A tryptophan lines the hydrophobic pocket of FK506-binding protein 1 from Aspergillus oryzae, and loops bearing lysine and arginine surround it. The binder is a nanobody that reaches into this pocket with its CDR3 loop. All structures here are computed, and the changes in binding are estimates that no experiment has tested.

Target sequence: MGVERKIITRGSGPSPASGDKVSIHYTGWIYDPKKANKGFQGKQFDSSRSPGRGPLVVNIGQGKVIKGWDEGVMQMSLGEKSTLTITPDYGYGDKAAGKIPANSTLIFEVELLKIN

Starting nanobody: QVQLQESGGGLVQAGGSLRLSCTTSGFSSDDYAMSWFRQAPGEEREFVGAIIWSGGSTYYADSVKGRFTISRDNAKNTFYLQMNSLKTEDTAVYYCAALPLLFVDLRSPENYEYWGQGTQVTVSS

Predicted starting complex, target first:
């Protein structure tokens, strides 16, 4: 349970510490166990890469974002692109959030662009 | 283009009521927490309350609990702030703002992605 990280592209820089300001591009899907051949990516619910948007900027490890991000992103290195698979207790829990049903496991593809 | 447009501000006597509207376009507000902030002259922006699409969950600052109600009309892409029992200390510019649902801290204005231009509410004694 929690967050599982799978590296797509290795980074070469440091990892962020709690409180560091990070810039991240991401895309998020609802986990679909029937889509193993597509990395379990079900319905997409958000992307920072959509037209008119830019990277998400946040002080990580401070409870500003879902728990799976706070823990998962701090294990990434600068320049890394990874998949984060986040169980509901590290995501939105037993309550629906926008397009995300209650008790959803989430898949994020995240790229750590900048620290401070 | 993304737009948040507040309306409904004005002058009202203490004890009175006023309803603000925030009309949204250019994005899916279902994917955001939609919030109201206010700013009195010389002060920082202050969280007033928020609504999250799922189940219509609402959250309020202690200073407005029981007096203010946030609601939405999905058919009109509009969010409302119903303000009752108004006090002179409620005088401020009121802003509608949108926060990506990835964020769980509703009270920090620096994390909000989109902002309206504000509408003035003045409460006279």
């Amino acid at each position: 349970m929690g967050v599982e990280r799978k590296i797509i592209t290795r980074g070469s820089g440091p990892s962020p510490a709690s409180g560091d300001k990070v810039s991240i591009h991401y895309t998020g899907w609802i986990y679909d166990p029937k889509k193993a051949n597509k990395g379990f990516q079900g319905k997409q619910f958000d992307s920072s890469r959509s037209p008119g948007r830019g990277p998400l900027v946040v002080n990580i490890g401070q409870g500003k974002v879902i728990k799976g991000w706070d823990e998962g992103v701090m294990q990434m290195s600068l320049g890394e692109k990874s998949t984060l698979t986040i169980t509901p207790d590290y995501g939105y829990g037993d309550k629906a959030a926008g397009k995300i049903p209650a008790n959803s496991t989430l898949i994020f593809e995240v790229e750590l662009l900048k620290i401070n | 283009q993304v737009q948040l447009q507040e309306s409904g501000g004005g002058l009202v006597q203490a004890g009175g009521s006023l309803r603000l509207s925030c009309t949204t376009s250019g994005f899916s507000s279902d994917d955001y927490a939609m919030s109201w902030f206010r700013q009195a002259p010389g002060e920082e922006r202050e969280f007033v309350g928020a609504i999250i699409w799922s189940g219509g969950s609402t959250y309020y600052a202690d200073s407005v609990k029981g007096r203010f109600t946030i609601s939405r009309d999905n058919a009109k892409n509009t969010f409302y702030l119903q303000m009752n029992s108004l006090k002179t200390e409620d005088t401020a510019v009121y802003y509608c703002a949108a926060l990506p649902l990835l964020f769980v801290d509703l009270r920090s204005p620096e994390n909000y992605e989109y902002w309206g231009q504000g509408t003035q509410v003045t409460v006279s004694s």

Numbering is sequential along each chain. At the start, binder Leu102 sits against target Trp69, with binder Leu101, Phe103 and Val104 covering the nearby surface. Binder Asp31, Asp105 and Glu113 form salt bridges with target Lys99, Lys64 and Arg53, respectively. Each mutant is compared with the parent, the best design so far.

The first mutation is Glu113 to Gln, in CDR3, which removes the charge paired with target Arg53. Predicted affinity rises slightly, and the mutant becomes the parent. Gln113 hydrogen-bonds to the backbone of target Pro55, while binder Tyr32 takes up Arg53. Binder Asp105 and Ser108 lose their polar links to target Lys64. An amide can donate a hydrogen bond where a carboxylate cannot, which may tip this trade.

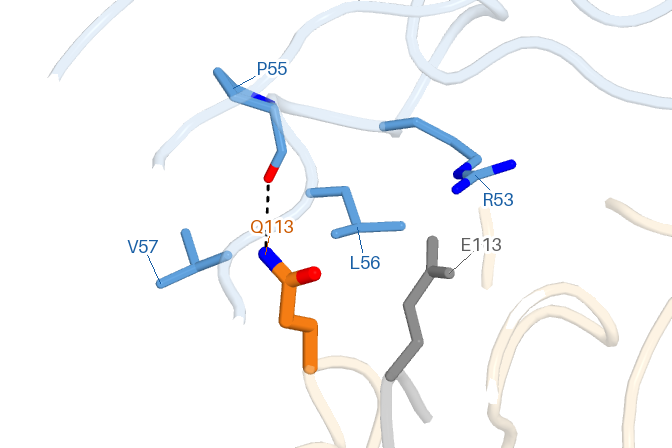
Binder Glu113 to Gln, with the old side chain gray, the new one orange, and target Arg53, Pro55, Leu56 and Val57 blue. The close-ups each come from a single predicted structure, whose polar contacts are dashed; only those that persist from model to model count as bonds in the text.

Leu102 to Phe enlarges the residue that touches target Val65, Ile66, Trp69 and Phe108 and whose backbone hydrogen-bonds to Ile66 and Tyr92. The mutant is expected to be a far weaker binder and is dropped. It cannot be placed reliably on the target, perhaps because the rigid ring does not fit while those backbone bonds hold.

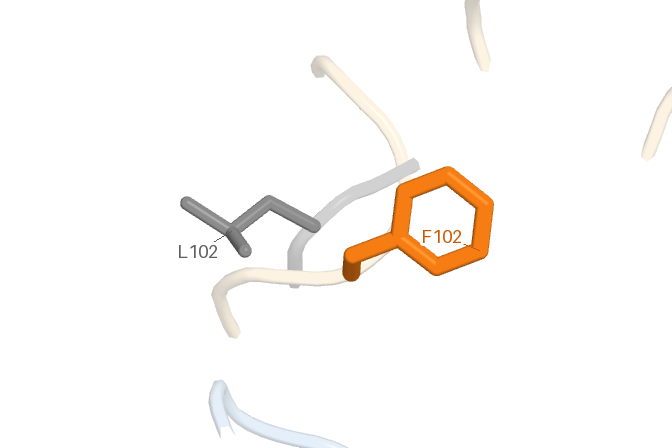
Binder Leu102 to Phe, with the parent laid onto the mutant's pose.

Pro100 to Ser changes a CDR3 residue that grazes target Tyr26, Asp46 and Arg53. Predicted binding is essentially unchanged, so proline stays. Serine still brushes Tyr26 and Asp46. Binder Asp31 and Tyr114 gain contacts, while binder Val104 leaves target Ile66 and binder Glu110 loses its salt bridge to target Lys64. The gains and losses may cancel.

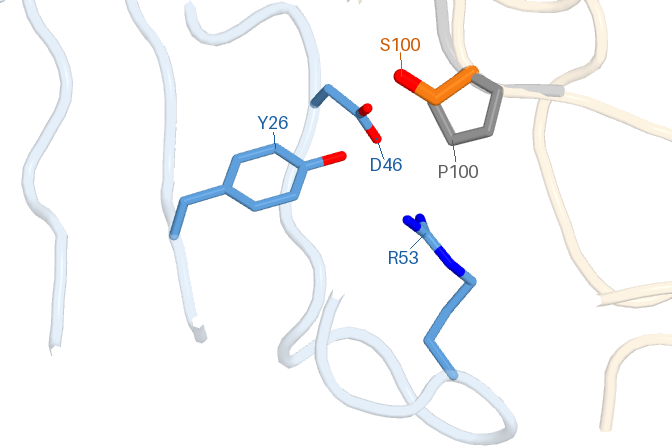
Binder Pro100 to Ser beside target Tyr26, Asp46 and Arg53.

Leu101 to Met and Phe103 to Gln come together, on either side of the pocket leucine. Leu101 rests on target Ala97 and bonds through its backbone to Tyr92, while Phe103 covers target Leu56, Val58, Lys64 and Val65. The pair is predicted to diminish binding sharply and is discarded. No dependable pose emerges. A polar amide on that largely hydrophobic patch is a plausible cause, but neither mutation is tested alone.

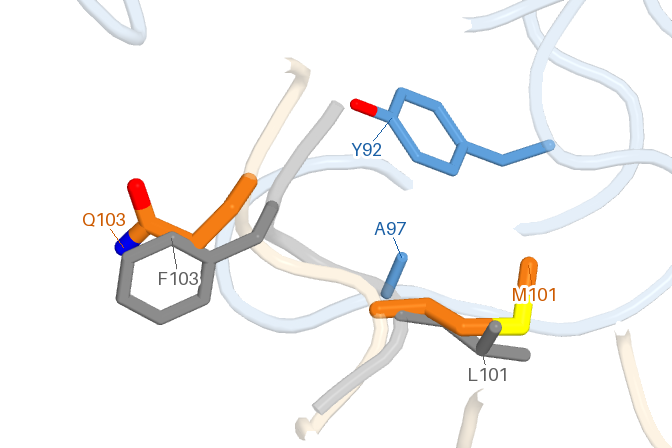
Binder Leu101 to Met and Phe103 to Gln with target Tyr92 and Ala97, the parent laid onto the mutant's pose.

Gln113 to Leu removes the amide that bonds to the backbone of target Pro55. This is expected to neither help nor hurt, and glutamine remains. Leucine leans on target Arg53, which loses its bond to binder Tyr32. Binder Gln1 meets target Pro51, and binder Asp105 regains its salt bridge. Nonpolar contact can apparently stand in for the hydrogen bond here.

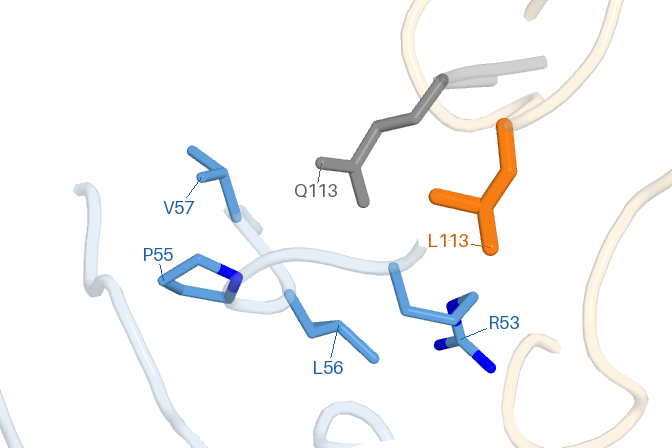
Binder Gln113 to Leu near target Arg53, Pro55, Leu56 and Val57.

Glu110 to Tyr replaces a CDR3 acid paired with target Lys64. Predicted affinity falls steeply, and the parent stands. The mutant's position on the target is uncertain. The lost charge may contribute, but the same salt bridge disappears in the Pro100 to Ser mutant at no net cost, so that contact alone does not explain the drop.

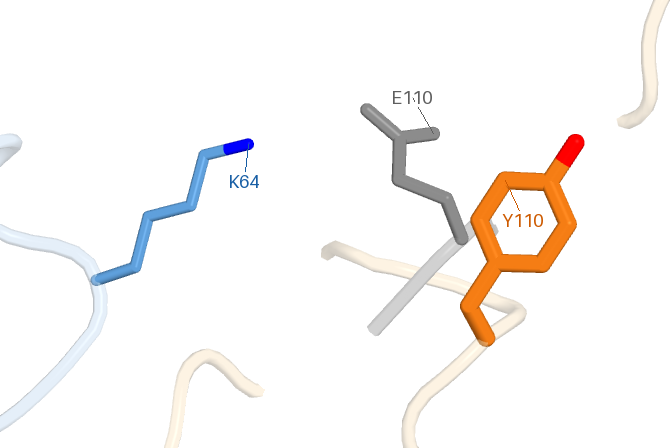
Binder Glu110 to Tyr beside target Lys64.

The next mutant combines Leu102 to Ile, in the pocket by target Trp69, with Gln113 to Asn, which shortens the side chain bonded to target Pro55. Predicted binding stays about level, and neither mutation is kept. Ile102 retains the backbone bonds and the contacts with target Ile66, Trp69 and Phe108, though not Val65. Asn113 only skims Pro55, and binder Asp31 gains a bond to the backbone of target Lys99. The pocket seems to accept another aliphatic side chain of the same size.

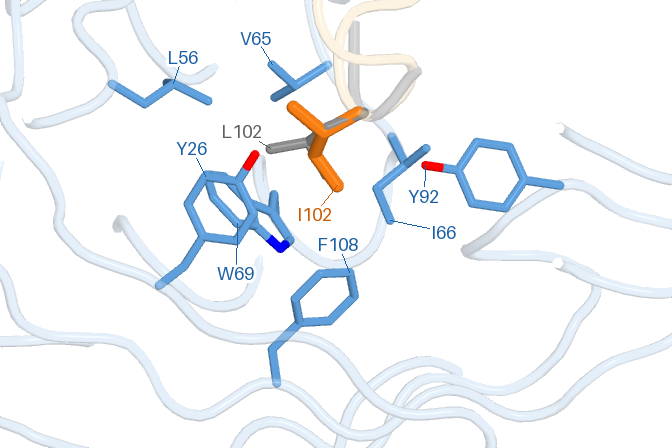
Binder Leu102 to Ile among target Tyr26, Leu56, Val65, Ile66, Trp69, Tyr92 and Phe108.

In CDR1, Ser28 to Asp accompanies Asp31 to Ile. Ser28 has no lasting contact with the target, whereas Asp31 pairs with target Lys99. Predicted binding is slightly improved, and both mutations pass into the parent. The pose shifts, with Ile31 just reaching target Gly98 and Asp28 still unpaired. Binder Tyr32 moves from target Arg53 to Tyr92 and binder Asp105 pairs with target Lys64 again, while binder Leu101 and Leu102 give up some contact. Nothing in this exchange clearly accounts for the small gain.

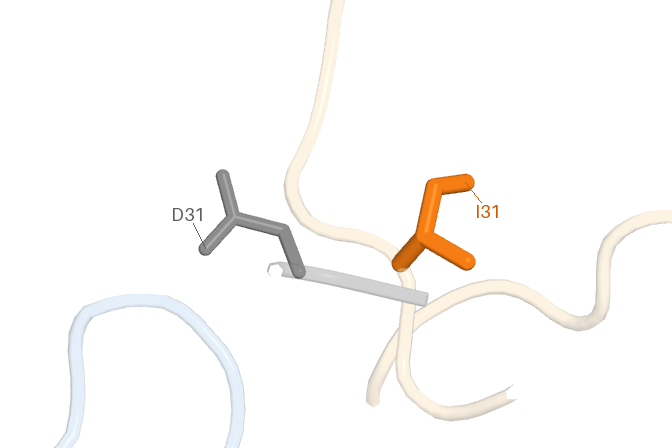
Binder Asp31 to Ile, with the parent superimposed on the mutant's pose.

Ser29 to Leu and Met34 to Leu in CDR1 arrive with Asp105 to Asn and Ser108 to Pro in CDR3. Ser29 grazes target Arg53, Met34 has no regular partner on the target, Asp105 pairs with target Lys64, and Ser108 brushes that lysine. This mutant is expected to be a stronger binder and becomes the parent. Of the new residues, only Asn105 keeps even a light touch on the target. The pose shifts again: binder Asp28 now pairs with target Lys99, binder Ile31 lies on target Asp46, and framework Val2 meets target Gly52. Some contacts go, including that of binder Leu102 with target Tyr26. The benefit probably comes from reseating the loops, and no single mutation can be credited.

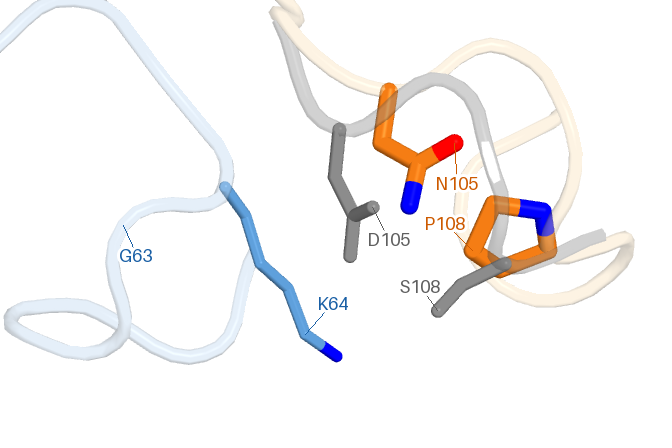
Binder Asp105 to Asn and Ser108 to Pro near target Gly63 and Lys64.

Another mutant carries Asp28 to Glu, Asp30 to Gln, Phe103 to Ile and Tyr114 to His. In the parent, Asp28 pairs with target Lys99, Asp30 skims target Gly98 and Lys99, Phe103 covers its hydrophobic patch, and Tyr114 hydrogen-bonds to target Arg53. Predicted binding is greatly reduced, so all are left behind. Glu28 keeps the salt bridge and Gln30 engages Lys99, but His114 hardly reaches Arg53. Ile103 loses target Lys64 and Val65, and binder Leu102 exchanges some pocket contacts and loses its backbone bond to target Ile66. A less secure CDR3 tip is a likely reason, though the mutations cannot be separated.

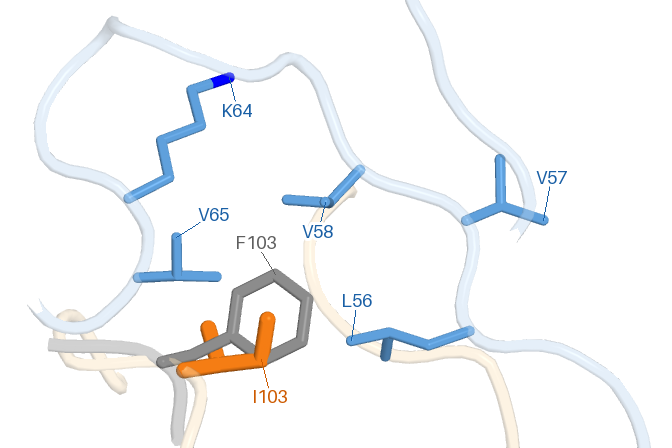
Binder Phe103 to Ile against target Leu56, Val57, Val58, Lys64 and Val65.

Gln113 to Trp alters a residue that by now bonds to the backbone of target Pro55 and Val57 and lies against Leu56 and Val57. The mutation is expected to hurt badly and is not adopted. Tryptophan holds on to Val57 only, while binder Leu101 leaves target Ala97 and binder Leu102 leaves target Phe108. The bulky ring may lever CDR3 partly out of the pocket.

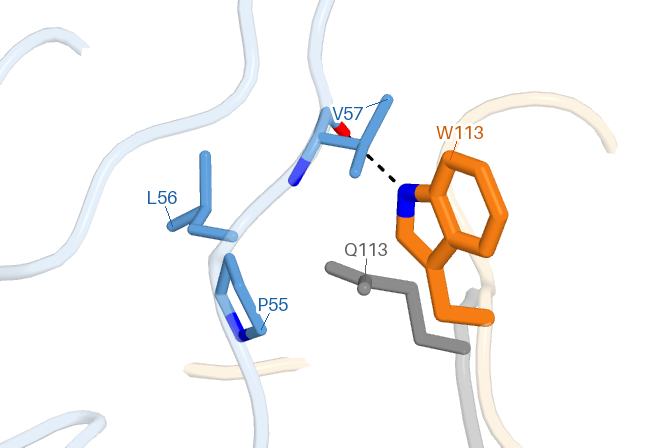
Binder Gln113 to Trp beside target Pro55, Leu56 and Val57.

Leu106 to Val trims a CDR3 residue with no consistent target contact. It is predicted to boost binding and joins the parent. Valine makes no lasting contact either, but binder Leu102 regains target Tyr26. The effect looks indirect, possibly because the smaller, beta-branched side chain helps the loop settle into the pocket.

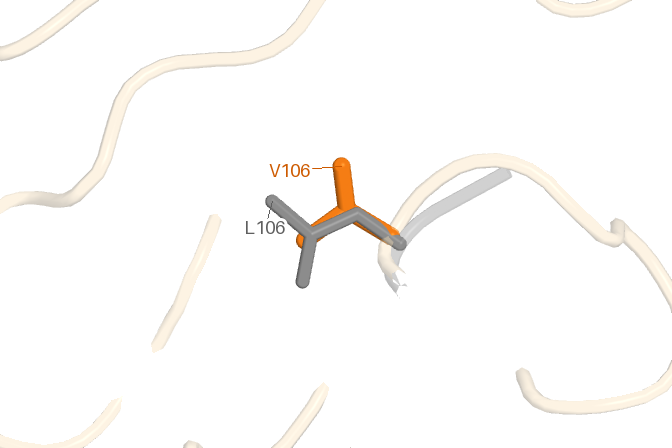
Binder Leu106 to Val, with no target residue close enough to draw.

Ile31 to Asp, Pro100 to Ser, Val106 to Ala and Pro108 to Ser are made together. Ile31 lies on target Phe45, Asp46 and Lys99, Pro100 grazes target Tyr26, Asp46 and Arg53, and the other two have no regular target partner. Predicted affinity falls a long way, and the parent is retained. Asp31 pairs with Lys99 but gives up Phe45 and Asp46, and Ser100 makes only glancing contact. Binder Trp53 settles on target Ala96 to Gly98, while binder Leu102 loses its bond to target Tyr92. An acid near target Asp46 and a more flexible CDR3 could both contribute.

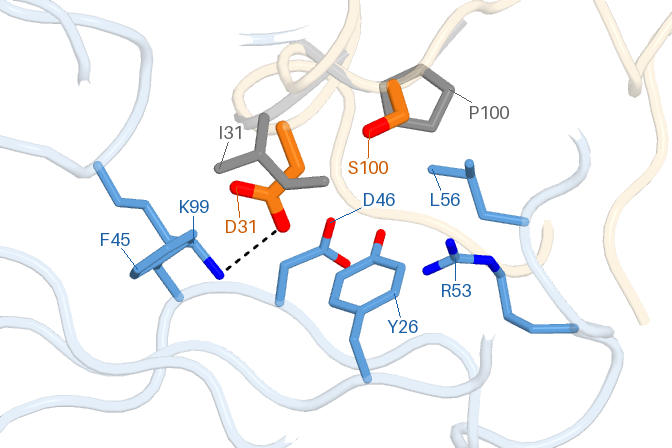
Binder Ile31 to Asp and Pro100 to Ser with target Tyr26, Phe45, Asp46, Arg53, Leu56 and Lys99.

Ile52 to Arg, at a CDR2 position without steady contact, is paired with Gln113 to Glu, which alters the residue lying along target Pro55 to Val57. The result is expected to be a much weaker binder and is set aside. Arg52 finds no partner, and Glu113 loses the backbone hydrogen bonds. Binder Tyr114 also loses its bond to target Arg53, although a few contacts form elsewhere. Loss of the amide fits the earlier preference for glutamine over glutamate, but the added arginine may share the blame.

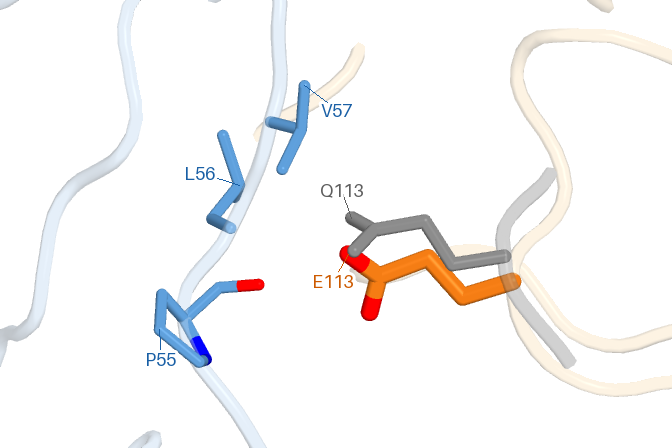
Binder Gln113 to Glu beside target Pro55, Leu56 and Val57.

The best design overall carries Ser28 to Asp, Ser29 to Leu, Asp31 to Ile, Met34 to Leu, Asp105 to Asn, Leu106 to Val, Ser108 to Pro and Glu113 to Gln. It is expected to be a far stronger binder than the start, and its interface is modeled with confidence.

Final nanobody: QVQLQESGGGLVQAGGSLRLSCTTSGFDLDIYALSWFRQAPGEEREFVGAIIWSGGSTYYADSVKGRFTISRDNAKNTFYLQMNSLKTEDTAVYYCAALPLLFVNVRPPENYQYWGQGTQVTVSS

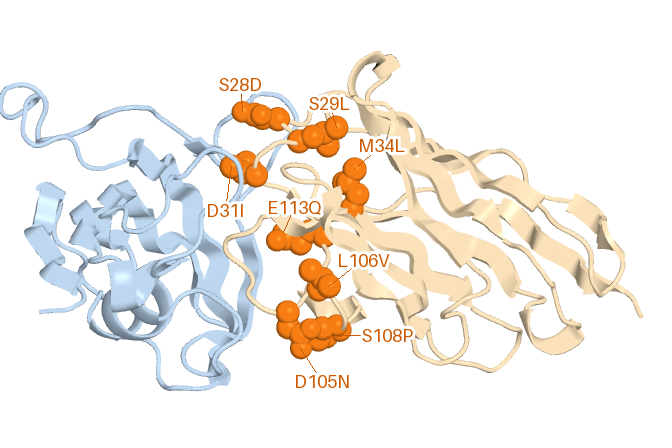
The final complex, with the target pale blue, the binder pale orange, and side chains that differ from the start as orange spheres.

The predictions favor a hydrophobic CDR3 tip at binder positions 101 to 104, with its backbone hydrogen-bonded to target Lys64, Ile66 and Tyr92. Position 102 suits leucine, or apparently isoleucine, against target Trp69 and Phe108. Phenylalanine at 103 covers target Leu56, Val58 and Val65, and both mutants that replace it fare poorly, though each carries other changes.

Around the pocket, they favor a neutral, moderately sized residue at binder position 113, where glutamine bonds to the target backbone. In the best model, binder Tyr32 and Tyr114 hold target Arg53, an acid at binder position 28 meets target Lys99, and isoleucine at 31 covers target Phe45 and Asp46. Residues without direct contact also matter, as binder Val106 shows. The changes to avoid are a large aromatic ring at binder position 102, 110 or 113 and, less certainly, a return to acids at 31 or 113.